# Reshaping a nanobody against TusA

The target is the sulfurtransferase TusA from Rhodobacterales.

Target sequence: MKDIVDARGLMCPLPVLKLGKVMRGVPVGTVVTLWADDPIAVIDIPHFCVEAGHRLVSQTDDGAHQIYVIERVTK

Starting nanobody, numbered sequentially along the chain: QLQLVESGGGLVQAGGSLRLSCTASGSVYDMGWFRQGPGKEREFVASIEWSSGKAYYVDSVKGRFTISRDNAKNTLYLQMNSLKSEDTAVYYCAAISGSNRRGGVHWGKGTRVTVSS

This is the structural model for those sequences.
């Protein structure tokens, strides 16, 4: 099972908070997939990744919601 | 209906500089730059909180790129210095409308940047 953080239906800042809780609980090198549909998340998720030191591997939209692939990185 | 017009892309040699511009047709909450390189997915480059001017950068561009804005002209800039071949991409301006933050992210059509070695 892939680690998926489902934040669809949540408005900012809730997707960022949910993602942050998960990222604090996984080892360095873990790749997490986030689902979100709040339009503001397109800006807020990259901001969080920069501030927290995570790598935003990809950011896509499959027509139904946004999909973010994020890696926990040391530093 | 918020519209975004990018300009400033072009061909430049590695180590060179380019300045991208993006003019918004209405009020904005936040704006940023994204890019999509050949065979790659779109990635975040930089963004700015419109009211405060606080800037955010992906690590790979820190110290080389500077995002700024001109409130009077409703224009976002990206100064790109010390360009590398891996910076080659179509650069997209993105914005969240100041009048309808729930209306989604508005994207420009992109401006192509090619860095030759």
């Amino acid at each position: 099972m892939k680690d998926i953080v489902d934040a669809r239906g949540l408005m900012c800042p809730l997707p960022v908070l949910k993602l942050g809780k998960v990222m604090r609980g996984v080892p360095v090198g873990t790749v997490v997939t986030l689902w979100a549909d709040d339009p503001i998340a397109v800006i807020d998720i990259p901001h969080f990744c920069v501030e927290a030191g995570h790598r935003l591997v990809s950011q896509t939209d499959d027509g139904a919601h946004q999909i973010y692939v994020i890696e926990r990185v040391t530093k | 209906q918020l519209q975004l017009v990018e300009s400033g892309g072009g061909l430049v040699q590695a180590g060179g500089s380019l300045r991208l511009s993006c003019t918004a047709s209405g009020s904005v909450y936040d704006m940023g730059w994204f890019r999509q390189g050949p065979g790659k997915e779109r990635e975040f480059v930089a963004s700015i909180e419109w009211s405060s001017g606080k800037a955010y950068y992906v690590d790979s561009v820190k110290g080389r790129f500077t995002i700024s804005r001109d409130n009077a002209k409703n224009t976002l800039y990206l100064q790109m210095n010390s360009l590398k071949s891996e910076d080659t991409a179509v650069y997209y301006c993105a914005a969240i409308s100041g009048s309808n933050r729930r209306g989604g992210v508005h994207w420009g059509k992109g401006t192509r940047v090619t860095v030759s070695s």

None of these binders has been made or assayed, so every structure and binding effect here is a prediction.

## Around the target's His47 and Met11

Round 1 makes D30Y/S47R/I96L, and computed binding goes down sharply. In the starting nanobody, Ser47 hydrogen-bonds to target His47, while Asp30 and Ile96 lie against target Ile43, with Ile96 also reaching target Ile40. The variant cannot be placed reliably. A long arginine may not fit where serine made a short hydrogen bond, but any of the three replacements could be responsible.

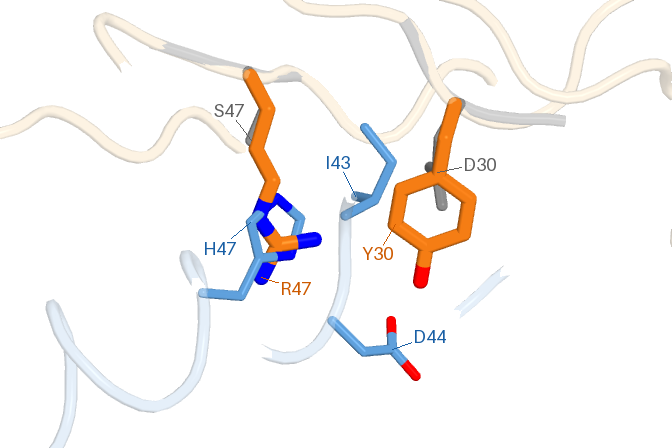
S47R and D30Y overlaid on the earlier pose, with old side chains gray, new ones orange, and target Ile43, Asp44 and His47 blue. The close-ups each come from a single predicted structure, whose polar contacts are dashed; the text follows the consensus of the predictions, so the two can differ.

Round 2 tries E49R alone, and computed binding is essentially unchanged. The binder's Glu49 has no consistent partner, and arginine only grazes target His47. Reversing a charge seems to matter little when the side chain is so loosely engaged.

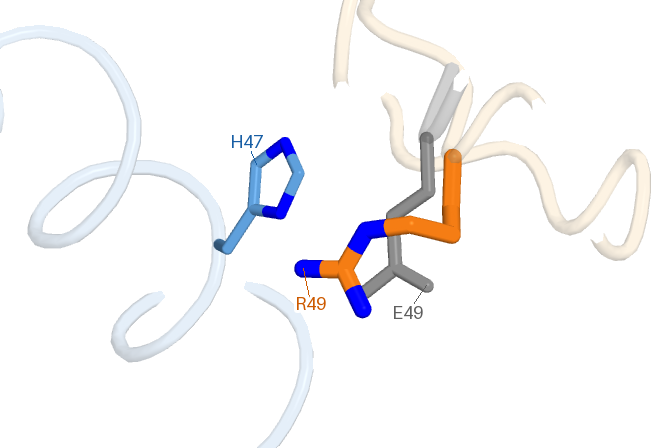
E49R beside target His47.

In round 3, Y56T/R102Y/G104F is strongly disfavored by the calculation. Beforehand, binder Tyr56 rests on target His47 and Glu51, Arg102 meets target Met11, and Gly104 skims target Pro39. Phenylalanine in place of glycine could crowd the loop, though the variant has no dependable pose to confirm this.

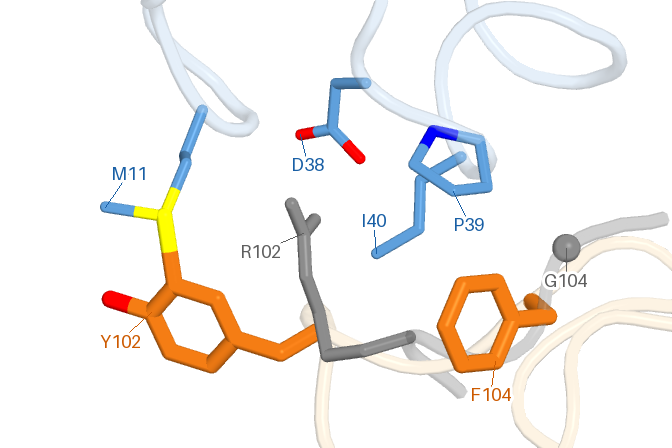
R102Y and G104F with target Met11, Asp38, Pro39 and Ile40.

Round 4, S47L/Y56N, is predicted to weaken binding. Both original side chains touch target His47. Leucine cannot supply serine's hydrogen bond, and asparagine lacks tyrosine's broad face, but the new complex is too uncertain to show which loss counts.

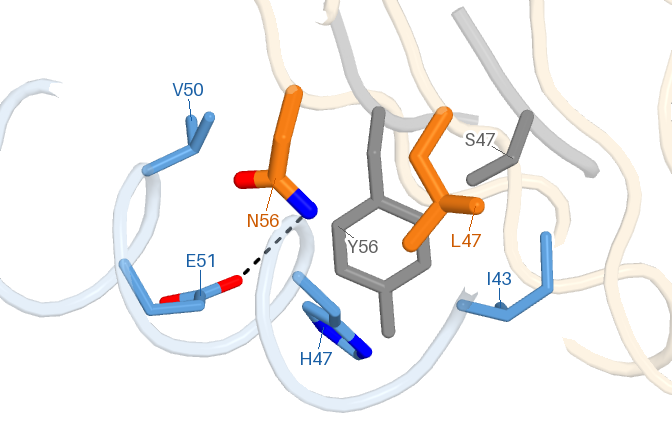
S47L and Y56N with target Ile43, His47, Val50 and Glu51.

With R102S in round 5, computed binding goes down. The binder's Arg102 lies against target Met11, and the serine variant settles into no clear position. Arginine's long aliphatic stem can pack against methionine, so losing that reach is a plausible cause.

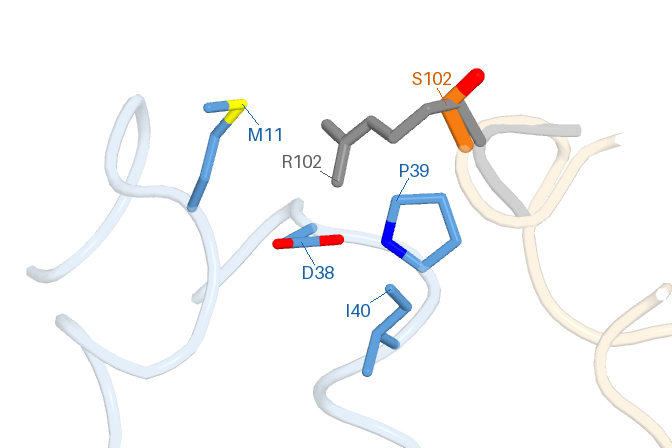
R102S overlaid on the earlier pose, near target Met11, Asp38, Pro39 and Ile40.

## The target helix from Pro46 to Glu51

Round 6 combines D30M/Y56F/I96L and is predicted to diminish binding. It alters both binder residues on target Ile43 and removes the hydroxyl from the ring beside target His47 and Glu51. No trustworthy pose emerges, so the contacts cannot explain why this more hydrophobic surface fares worse.

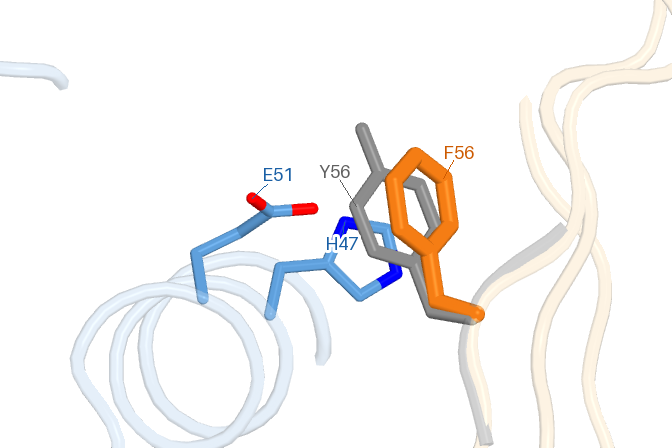
Y56F overlaid on the earlier pose, beside target His47 and Glu51.

In round 7, Y56H/V105M sends computed binding steeply down. A smaller, more polar ring replaces the tyrosine on target His47 and Glu51, and a flexible methionine replaces the valine on target Val42. Where the new side chains sit is unresolved.

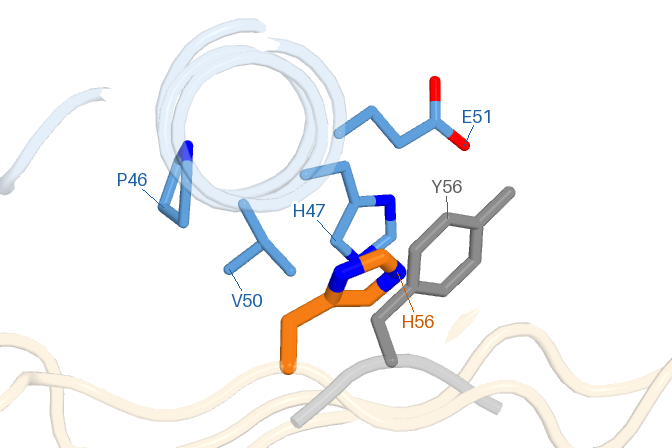
Y56H with target Pro46, His47, Val50 and Glu51.

Round 8 makes the single replacement Y56P, which is predicted to strengthen binding. Where tyrosine lay on target His47 and Glu51, proline sits against Pro46, His47 and Val50. Its compact nonpolar ring probably suits this largely hydrophobic patch of helix. Contacts shift elsewhere too: binder Lys54 reaches target Val50, Val105 leaves target Val42, and Asp30 comes near the like charge of target Asp44. The Y56P variant becomes the best design so far.

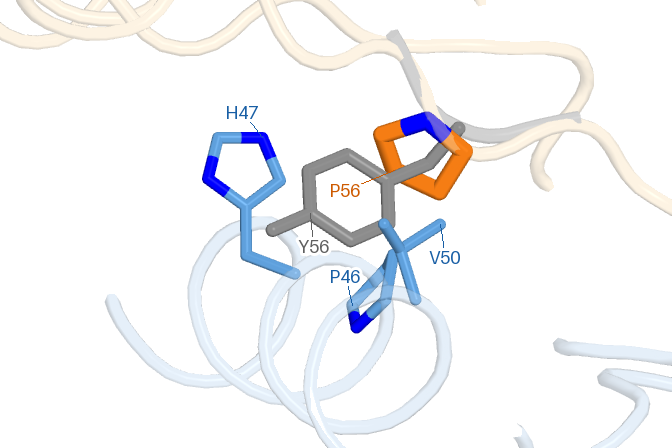
Y56P with the old binder overlaid on the new pose, against target Pro46, His47 and Val50.

Round 9 applies D30V/E49D/P56Y to that design and is heavily disfavored by the calculation. Binder Val30 keeps the contact with target Ile43 without aspartate's charge, and shortening Glu49 withdraws it from target His47 and Glu51. The restored tyrosine misses target Pro46, Lys54 leaves target Val50, and binder Arg101 loses both its contact with target Ile40 and its salt bridge to Asp44. These losses appear to outweigh any relief of charge repulsion.

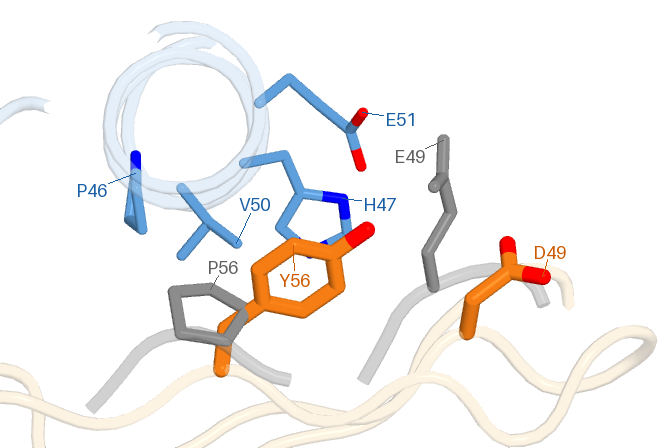
P56Y and E49D with target Pro46, His47, Val50 and Glu51.

Round 10, E49R/P56Y/S99F, is predicted to weaken binding greatly. Binder Arg49 gains a hydrogen bond to target His47, but Phe99 finds no lasting partner and Tyr56 again misses target Pro46. The backbone hydrogen bond from binder Arg42 to target Asp61 disappears, as do the contacts of Lys54 with target Val50 and Arg101 with target Ile40. Such scattered losses suggest that the whole binder sits differently.

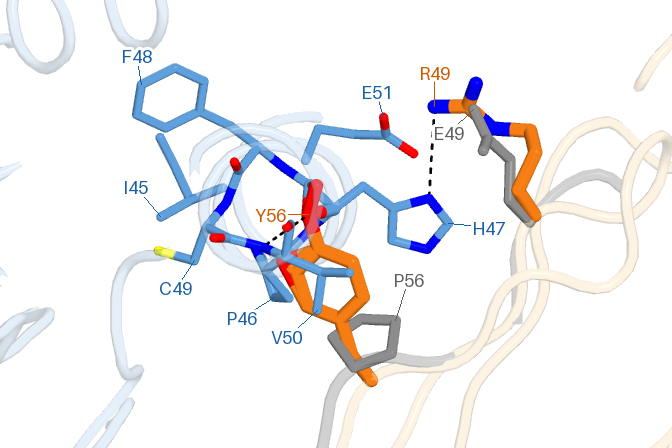
P56Y and E49R along the target segment from Ile45 to Glu51.

## The target's Ile40, Asp44 and His47

Round 11 tests R101Y alone, and computed binding falls a long way. The binder's Arg101 lies on target Ile40 and forms a salt bridge with Asp44. Tyrosine keeps the Ile40 contact and adds target Cys12, but has no charge to offer the aspartate. The salt bridge therefore looks more valuable than the extra packing.

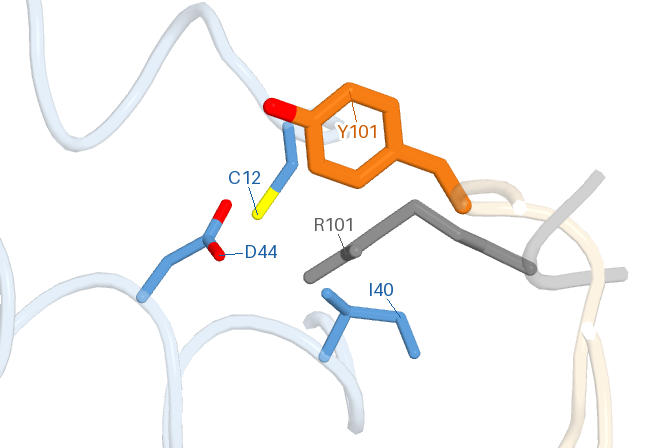
R101Y with target Cys12, Ile40 and Asp44.

In round 12, the calculation strongly disfavors P56N/R101Y. The binder gives up both the proline on target Pro46, His47 and Val50 and the arginine paired with Asp44, and no convincing complex is found. Since R101Y is so costly alone, this says little about asparagine.

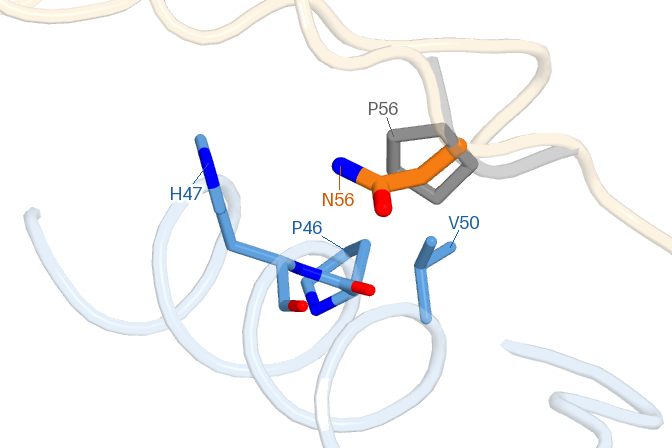
P56N with target Pro46, His47 and Val50.

Round 13 makes E49D/P56Y and is predicted to diminish binding markedly. Both replaced residues touch target His47, and the variant's placement is uncertain. This is round 9 without D30V, so the large loss does not require that replacement. Undoing the proline is the likeliest cause, although Asp49 may contribute.

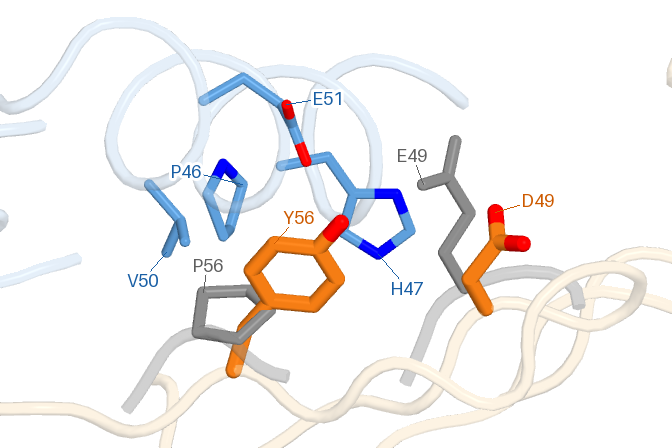
E49D and P56Y beside target Pro46, His47, Val50 and Glu51.

Round 14 makes E49R/K54Q/V105L and is predicted to boost binding markedly. Binder Arg49 stays on target His47 while removing a negative charge near Glu51. Binder Gln54 gives up lysine's salt bridge to target Glu51, but still touches it and Val50, and adds a hydrogen bond to His47. Leu105 meets target Pro39 and Val42, where valine met Pro39 and Ile40, and binder Arg101 slips off target Ile40.

Less repulsion, a new hydrogen bond and a longer hydrophobic side chain could all help, and this round does not separate them. All three replacements join Pro56 in the best design so far.

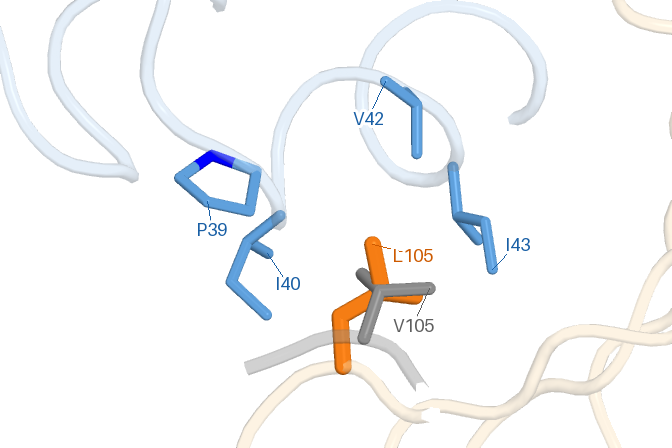
V105L with target Pro39, Ile40, Val42 and Ile43.

With P56A/I96R in round 15, computed binding goes up. Binder Ala56 holds target Pro46 and His47 but no longer reaches Val50. Binder Arg96 keeps isoleucine's contact with target Ile40, drops Ile43 and forms a salt bridge to Asp44, which binder Arg49 now pairs with as well. Leu105 trades target Val42 for Ile40, while binder Phe34 leaves target Ile43 and Gln54 leaves target Glu51.

Added positive charge around the aspartate plausibly repays the lost packing, though neither replacement is tested alone. Both are carried forward.

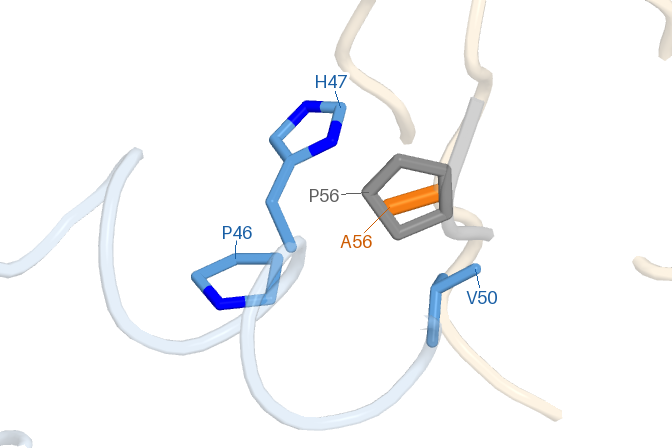
P56A with target Pro46, His47 and Val50.

Round 16, S47R/R49D/G103D, is predicted to weaken binding severely. It removes the binder's Ser47 hydrogen bond to target His47, turns a partner of target Asp44 into a like charge, and adds another acid where Gly103 brushes target Ile40. Repulsion is a reasonable guess, but there is no reliable pose to check it against.

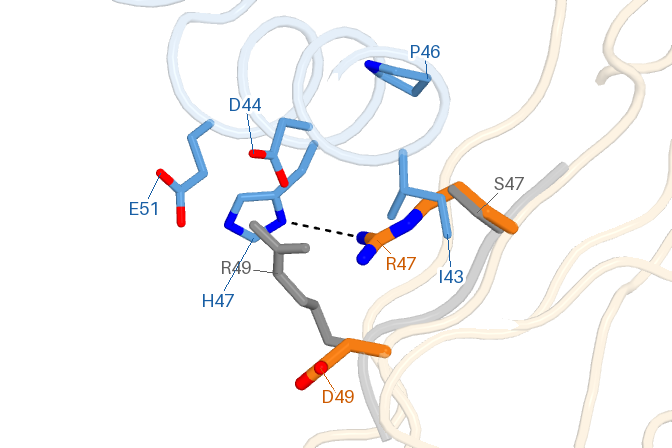
S47R and R49D with target Ile43, Asp44, Pro46, His47 and Glu51.

## The helix ends and the neighboring strand

In round 17, Q54H/A56I brings computed binding far down. Binder His54 only brushes target His47, losing glutamine's hydrogen bond and its contact with target Val50. Ile56 picks up Val50, yet binder Arg49 switches from target Asp44 to Glu51. Along the target strand, Ser58 loses its contact with binder Val58, and Leu56 loses its backbone hydrogen bond to binder Asp59. The branched isoleucine may wedge this edge open, though the histidine could share the blame.

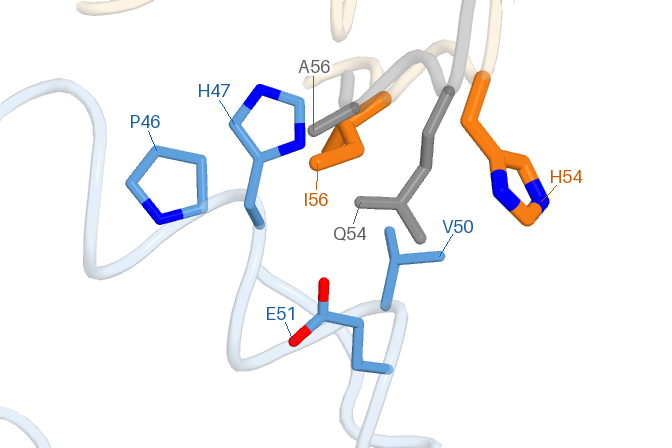
A56I and Q54H with target Pro46, His47, Val50 and Glu51.

Round 18 restores two starting residues with R49E/L105V and is disfavored by the calculation. Binder Glu49 cannot pair with target Asp44 and hardly reaches His47. Val105 touches only target Ile40, where leucine spans Pro39, Ile40 and Ile43, and binder Arg96 loses its own Ile40 contact. Both charge pairing and hydrophobic coverage seem to suffer.

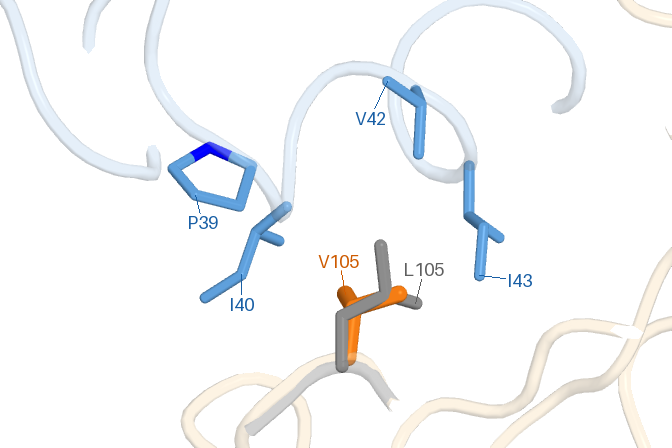
L105V with target Pro39, Ile40, Val42 and Ile43.

Round 19, R49S/A55N/A56Q, is predicted to diminish binding greatly. Binder Ser49 loses the salt bridge to target Asp44, and Asn55 stays peripheral, like the alanine before it. Gln56 keeps target Pro46 but moves off His47 toward Val50 and Leu56. The binder's Ser47 and Gln54 both lose their hydrogen bonds to target His47, so a disrupted polar network is a likely explanation.

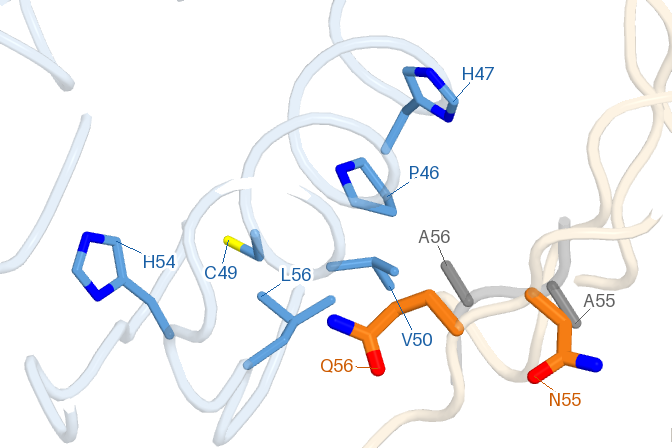
A56Q and A55N with target Pro46, His47, Val50 and Leu56.

## The whole interface

The best design overall comes from round 15. It carries E49R/K54Q/Y56A/I96R/V105L and is predicted to bind far better than the starting nanobody, with a confidently modelled interface.

Final sequence: QLQLVESGGGLVQAGGSLRLSCTASGSVYDMGWFRQGPGKEREFVASIRWSSGQAAYVDSVKGRFTISRDNAKNTLYLQMNSLKSEDTAVYYCAARSGSNRRGGLHWGKGTRVTVSS

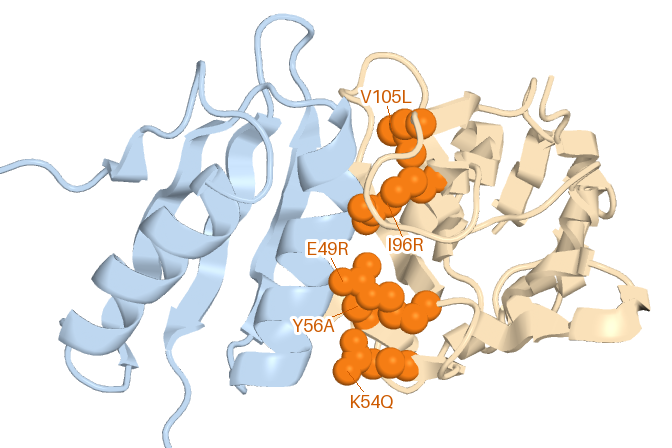
The final complex, with the target pale blue, the binder pale orange and the side chains that differ from the start as orange spheres.

The predictions favor positive charge around target Asp44, supplied by binder Arg49, Arg96 and Arg101. The evidence is most direct for Arg101, whereas Arg49 alone makes no real difference in the starting design. At target His47 they favor neutral hydrogen-bonding partners, here binder Ser47 and Gln54.

The nonpolar patches call for different sizes of side chain. Binder position 105 does well with leucine, which spans target Pro39, Ile40 and Ile43. Position 56 does best with a compact proline or alanine against target Pro46 and His47, although only proline's benefit is isolated. Beside the helix, binder Arg42, Phe44 and Asp59 make backbone hydrogen bonds to target Asp61, Gln59 and Leu56, respectively. Phe44 also covers target Pro46 and Asp59 pairs with target Arg55, so these look worth preserving, though no round varies them.

The calculations argue against trading binder Arg101 for tyrosine or, in the starting design, shortening Arg102 to serine. Less directly, through combined replacements, they discourage bulky residues at binder positions 47 and 56 and an acid at 49. Above all, they favor a binder that pairs with target Asp44 and hydrogen-bonds to His47 while staying seated on the neighboring strand.